Biochemist: The target is a DH domain-containing protein from Rhabditida: MEDSLLQADILLWKKRSRASLRKHYSVRNLAARELFDTEKSFVEGLEFLVTKYMRPLRQPLECTLIEPGLADKIFYKVPEVLAHHQVLLAALSSRIEEWNKDSVIGDVLLAHFAKQSMIETYISFVDNFKYAKGAITQARGKPSFEKYYNVS

The starting design is a 68-residue minibinder: MEKLKKAFKKYLIRMMQLLIFFNADDDDEEELERIVEEAIDTDDMEEVLKLFLEIVNFLDEKERRRQR

Folding the sequences together gives this model.
């Protein structure tokens, strides 16, 4: 709560100073590092979700942990979101490896999010949040799924 | 699911800020930052995504016009 109010004050202050600050190399370098770190953390979070939760629930190794296809409903579009962001992370990494005072990165970021397939994937992913909640409820009726879900 | 939703909202908010930082004209920053504030204030992920895409589409359209 307090952090949100402080952040709003910082944004107003930056508005007064913004043109000069955005073009300064040291500020741009810090923001590019933050962009990379933010994307890397998001990709790692999605990889963790897929590896630790999604793939075990789709594997028949322990026989029918949940009804077939239910994992696909719970994690609908998660693999596609991950794939798009792995591409973005690689593009950011390439730009940061050759980063200099003339470097730009906004083009990479904007092109990624403006891509129609990315937009459609995001819309589908967000739309599924309400259905995924219902699918988790159905899956929690099985004792073996409760084990995986609660270990989280 | 609640953890994923919170993480995704946090991610989108930060990406909005960074999109504005790297791509917005100085004249447009105030309007775009207002969109960020609206996104921070809502818990509806569909609205957050809508607001995110408004920023993306605005910046993309501006970039296309510069190439004339």
């Amino acid at each position: 709560m307090e952090d949100s109010l402080l952040q709003a004050d910082i944004l107003l202050w930056k508005k007064r100073s913004r043109a000069s600050l955005r073009k300064h190399y040291s500020v741009r370098n810090l923001a590019a590092r933050e962009l990379f770190d933010t994307e890397k953390s998001f990709v790692e979070g999605l990889e963790f979700l897929v590896t630790k939760y999604m793939r075990p629930l789709r594997q028949p190794l322990e026989c029918t942990l949940i009804e077939p296809g239910l994992a696909d409903k719970i994690f609908y579009k998660v693999p596609e979101v991950l794939a798009h962001h792995q591409v973005l992370l690689a593009a950011l990494s390439s730009r940061i490896e050759e980063w200099n005072k003339d470097s730009v990165i906004g083009d990479v970021l904007l092109a990624h999010f403006a891509k129609q397939s990315m937009i459609e994937t995001y819309i589908s992913f967000v739309d599924n949040f309400k259905y995924a909640k219902g699918a988790i409820t159905q899956a929690r009726g099985k004792p073996s799924f409760e084990k995986y879900y609660n270990v989280s | 699911m609640e953890k994923l939703k919170k993480a995704f909202k946090k991610y989108l908010i930060r990406m909005m800020q960074l999109l504005i930082f790297f791509n917005a004209d100085d004249d447009d920053e105030e309007e775009l930052e207002r969109i960020v504030e609206e996104a921070i204030d809502t818990d509806d992920m569909e609205e957050v995504l809508k607001l995110f895409l408004e920023i993306v589409n605005f910046l993309d359209e501006k970039e296309r016009r510069r190439q004339r």

Where does it sit?

Structural biologist: Its first and third helices cover a largely hydrophobic, helical surface that includes target L35, F42, F113, Y122 and F129. All structures and outcomes here are computed, with no experimental confirmation. Each step edits the best design so far, the parent.

Biochemist: Binder L18 touches target L35, E29 meets target R18 and R22, and L59 touches target L110. Does L18M/E29D/L59K help or harm binding?

Structural biologist: Neither, really, in the prediction, so the parent stays. M18 adds target W13 and E34, D29 keeps a salt bridge to target R22, and K59 still reaches target L110. Losses elsewhere may offset the gains.

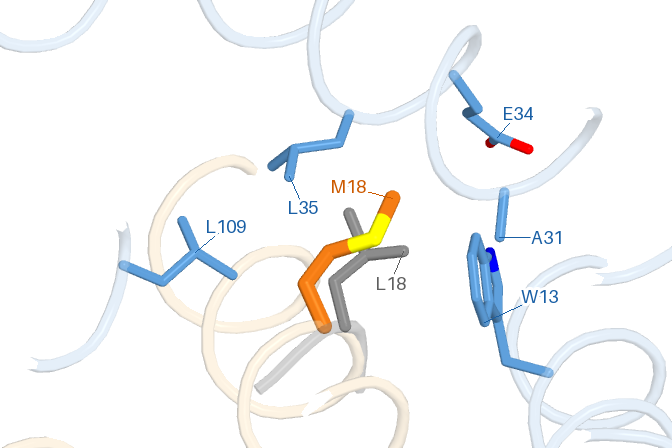
L18M near target W13, E34 and L35, with the old side chain gray, the new one orange and target residues blue. The close-ups each come from a single predicted structure, whose polar contacts are dashed; the discussion ignores those that don't recur across predictions.

Biochemist: Binder F21 lies against target R22, V27, R28 and A31; D25 grazes that arginine and D26 pairs with it. Should I prioritize F21Y/D25Q/D26G?

Structural biologist: No particular reason; predicted binding is unchanged. Y21 retains target R22 and A31, while Q25 and G26 make no lasting contact, suggesting the D26 salt bridge is dispensable.

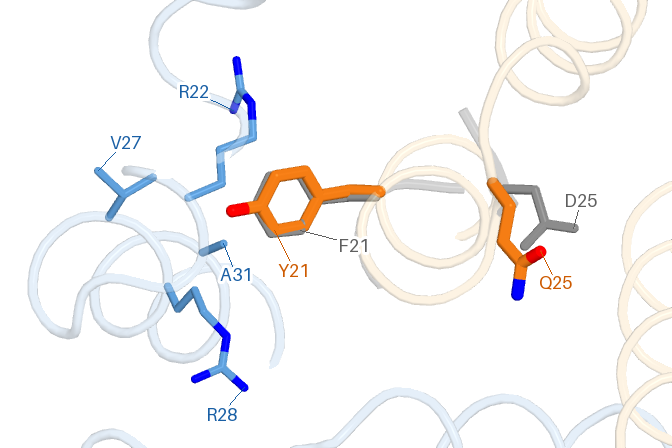
F21Y/D25Q beside target R22, V27, R28 and A31.

Biochemist: Binder L12 grazes target Y122, M15 nestles among target L35, T38 and F113, and L59 meets target L110. Does L12Y/M15N/L59D make a better binder?

Structural biologist: No, a far worse one is predicted, with no reliable placement. Putting polar groups against hydrophobic surface is a plausible cause, though no edit is isolated.

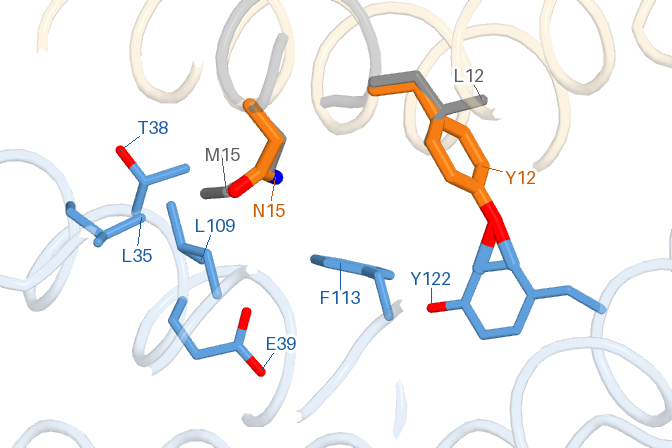
L12Y/M15N near target L35, T38, F113 and Y122.

Biochemist: Binder D60 rests on target A114. Does D60K strengthen binding?

Structural biologist: No, modelled binding stays about the same. K60 only brushes target L110 and A114, so charge seems unimportant here.

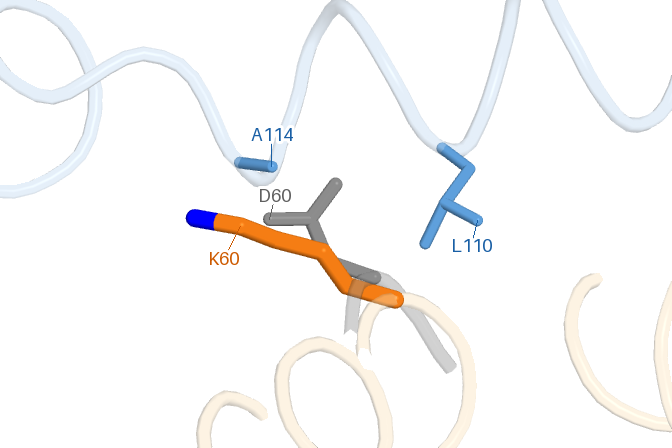
D60K beside target L110 and A114.

Biochemist: Binder M1 touches target F129, F22 fits against target A31, A32, I105 and G106, and F52 meets target F113. How does M1F/F22V/F52I change affinity?

Structural biologist: It is predicted to lower it, and the binder's position becomes uncertain. Replacing two aromatic rings with smaller branched side chains may leave gaps, but M1F could also contribute.

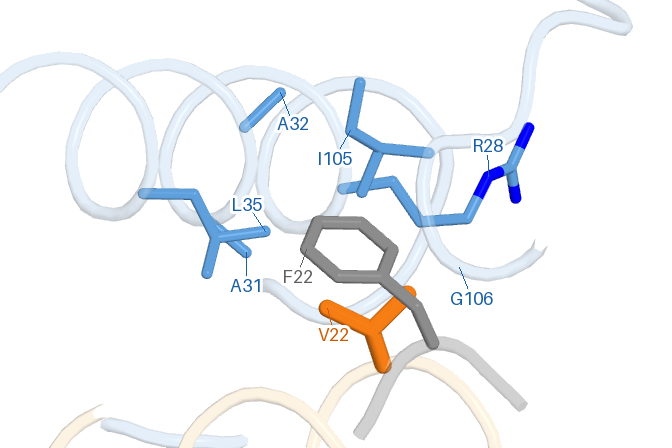
F22V near target A31, A32, I105 and G106.

Biochemist: Binder Q17 has no stable contact. Tell me plainly whether Q17F helps or harms.

Structural biologist: Neither, as computed. F17 reaches target I10 and W13, but extra contact need not bring an advantage.

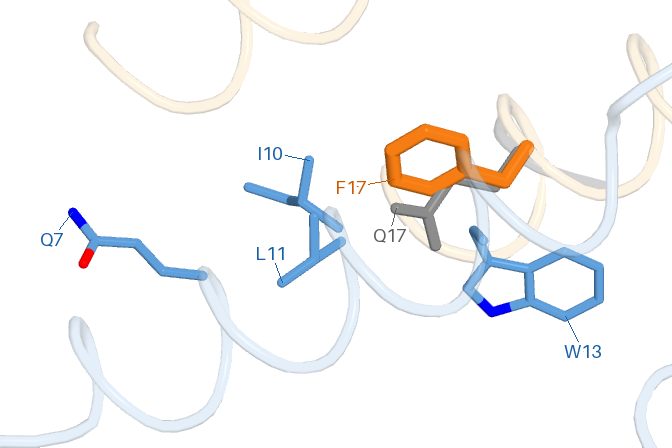
Q17F beside target I10 and W13.

Biochemist: Binder Q17 and K50 lack steady partners, and E30 grazes target R18. Should I prioritize Q17N/E30D/K50R?

Structural biologist: No particular reason; expected binding is similar. None of the replacements engages the target. Binder R14 loses its salt bridge to target E34, apparently at little cost.

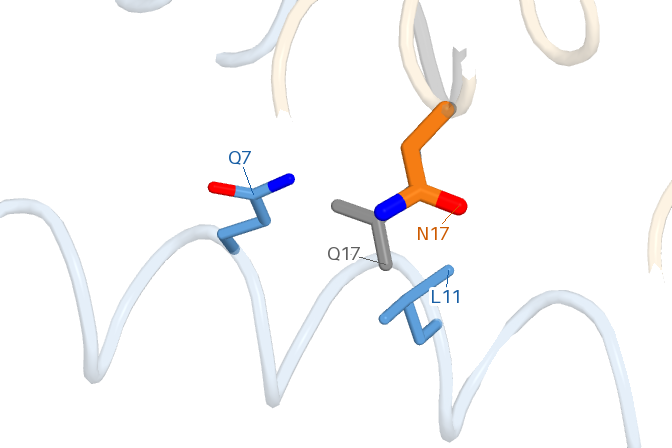
Q17N near target Q7 and L11.

Biochemist: In the parent, R14 has that bridge and touches target T38, L18 meets target L35, and E33 has no steady partner. Does R14K/L18F/E33F make a better binder?

Structural biologist: Yes, by prediction, and it becomes the parent. F18 spans target W13, E34, L35 and T38, while F33 covers target I10, W13, K14 and S17. Binder K14 keeps only target T38. The two rings probably extend the hydrophobic interface around the tryptophan, though the edits' shares cannot be separated.

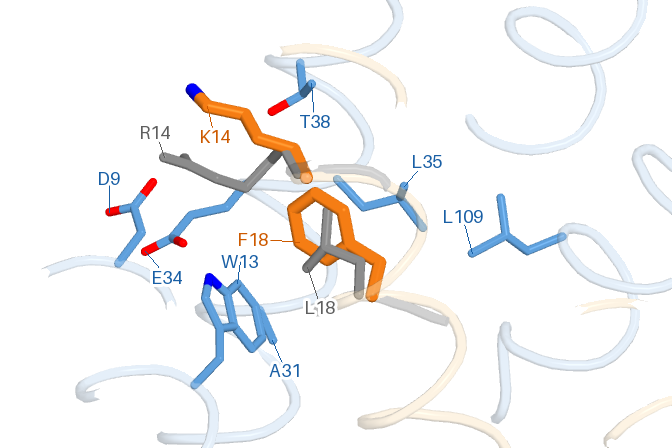
R14K/L18F near target W13, E34, L35 and T38.

Biochemist: Binder K3, at the start of the first helix, makes no lasting contact. Does K3P strengthen binding?

Structural biologist: Yes, predicted binding strengthens, and the edit carries forward. P3 has no steady partner either, so contacts don't explain it. Proline often suits a helix's first turn and may settle this end.

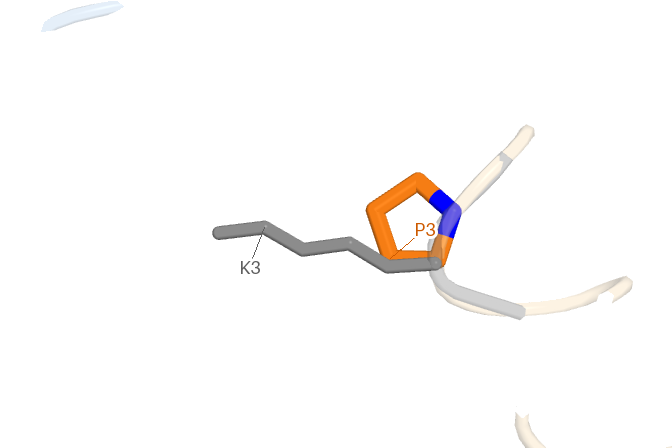
K3P, with no target residue close enough to draw.

Biochemist: Binder D60 still touches target A114. How does D60K change affinity in this parent?

Structural biologist: It probably leaves predicted affinity unchanged. K60 rests on the same alanine, which offers neither charge a partner.

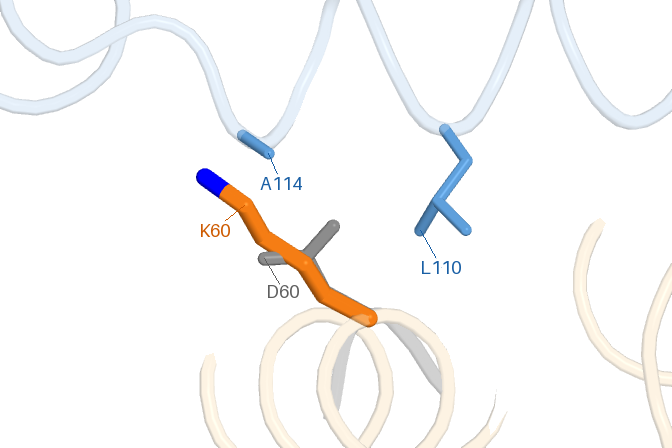
D60K near target L110 and A114.

Biochemist: Binder I55, in the third helix, has no regular target contact. Does I55V help or harm?

Structural biologist: Neither, by prediction. V55 also stays out of the interface, so losing a methyl group seems tolerated.

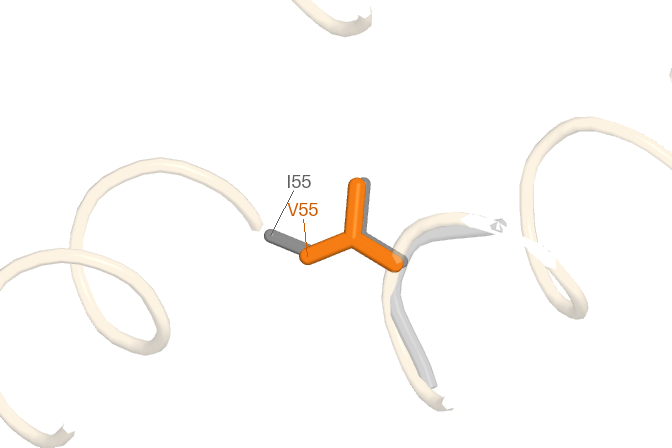
I55V, with no target residue near enough to show.

Biochemist: Binder I20 makes a backbone hydrogen bond to target R22, I40 touches target L6 and I10, and L53 meets target I119. Should I prioritize I20Q/I40W/L53R?

Structural biologist: No, deprioritize it; computed binding falls. Q20 loses that bond and only skims target W13, while W40 and R53 keep their neighbours. The lost bond, added bulk or charge beside an isoleucine could each be responsible.

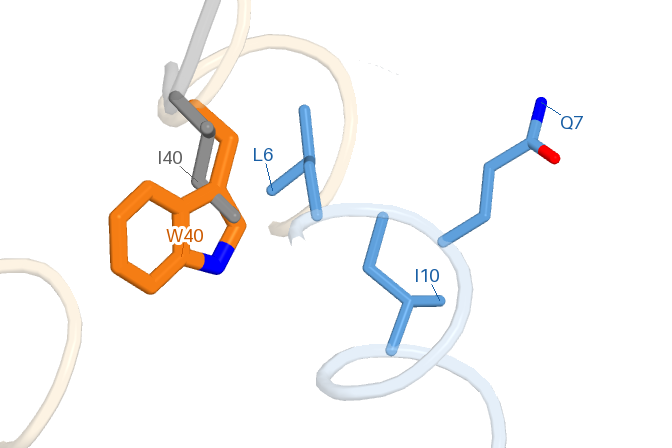
I40W beside target L6, Q7 and I10.

Biochemist: Binder F21 now contacts target W13, R16 and S17 besides its original partners. D41 grazes target Q7, and L59 meets target L110. Does F21I/D41E/L59N make a better binder?

Structural biologist: No, a worse one, as modelled. I21 touches only target L21, E41 has no steady partner, and N59 stays against target L110. Losing the ring's broad packing is my likeliest explanation, though it isn't tested alone.

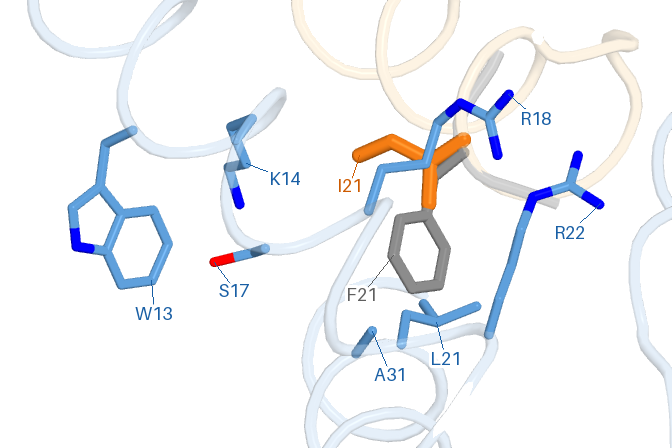
F21I near target W13, S17, L21 and R22.

Biochemist: Binder I40 lies against target L6 and I10. Does I40A strengthen binding?

Structural biologist: No, expected binding stays about the same. A40 keeps only target L6, suggesting that this position needs little bulk.

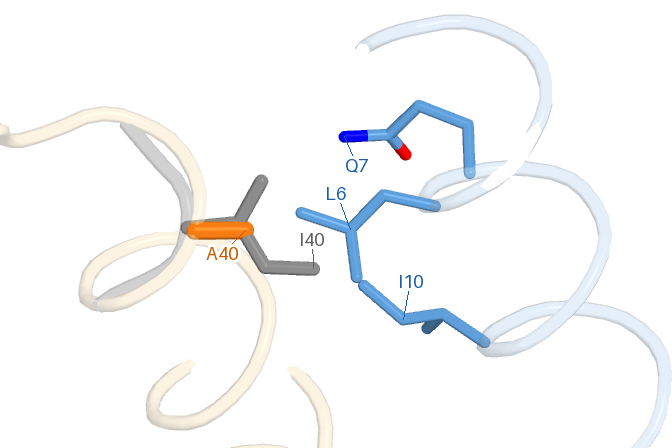
I40A beside target L6 and I10.

Biochemist: The parent keeps I40, with K14 on target T38 and D41 grazing target Q7. How does K14R/I40Y/D41N change affinity?

Structural biologist: The prediction leaves it about unchanged. R14 forms a salt bridge with target D9, Y40 hydrogen-bonds to that aspartate, and N41 brushes target L6. Binder E29 loses its bridge to target R22, and F33 loses target I10, perhaps cancelling the gains.

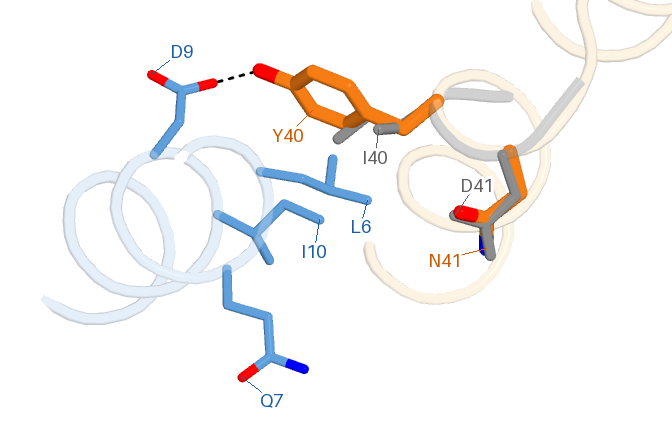
I40Y/D41N near target L6, Q7, D9 and I10.

Biochemist: Binder E2 lacks a steady partner, K5 touches target F129, and K10 skims target E2 and L6. Plainly, does E2T/K5E/K10R help or harm?

Structural biologist: It helps predicted binding greatly and is kept. T2 meets target K133 and I136. E5 retains target F129 and forms a salt bridge with target K133, while R10 forms one with target E2. Binder P3 now touches target Y149. Better charge matching probably contributes, but the credit belongs to the set.

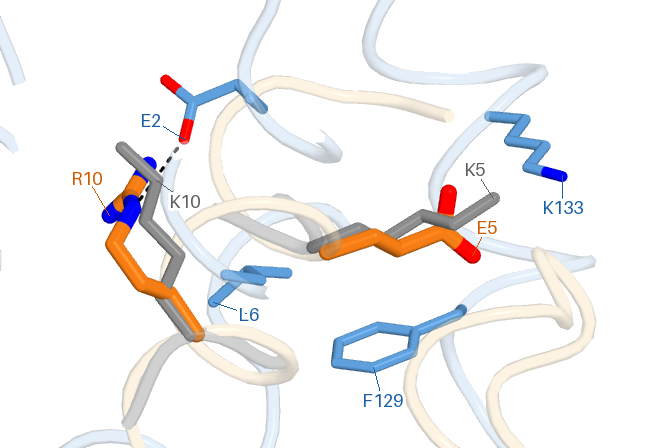
K5E/K10R near target E2, L6, F129 and K133.

Biochemist: Which design is best overall?

Structural biologist: The one carrying E2T/K3P/K5E/K10R/R14K/L18F/E33F, predicted to bind far better than the start, with a confidently modelled interface: MTPLEKAFKRYLIKMMQFLIFFNADDDDEEELFRIVEEAIDTDDMEEVLKLFLEIVNFLDEKERRRQR

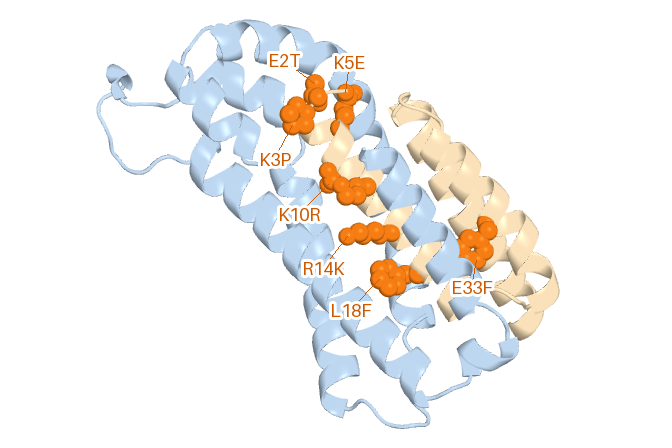
The final complex, with the target pale blue, the binder pale orange and side chains changed from the start as orange spheres.

Biochemist: What does this target want from a binder?

Structural biologist: The predictions favor a broad hydrophobic face with matched charges around it. Binder F8, M15 and L19 supply nonpolar packing, backed by L49, F52, L53, V56 and L59, while Y11 hydrogen-bonds to target E39 and H85. Several of these are never edited, so their roles rest on the structure alone. Aromatic rings at binder 18, 21 and 33 gather around target W13, and F22 covers target A31 and I105.

At the edges, the favored combination has threonine at binder 2, proline at 3, an acid at 5 facing target K133, and arginine at 10 facing target E2. Binder 17, 40, 55 and 60 tolerate the single edits tried without benefit. The predictions argue against shrinking the rings at binder 21, 22 or 52, or putting polar or charged groups at 15 or 53, although each warning comes from combined edits.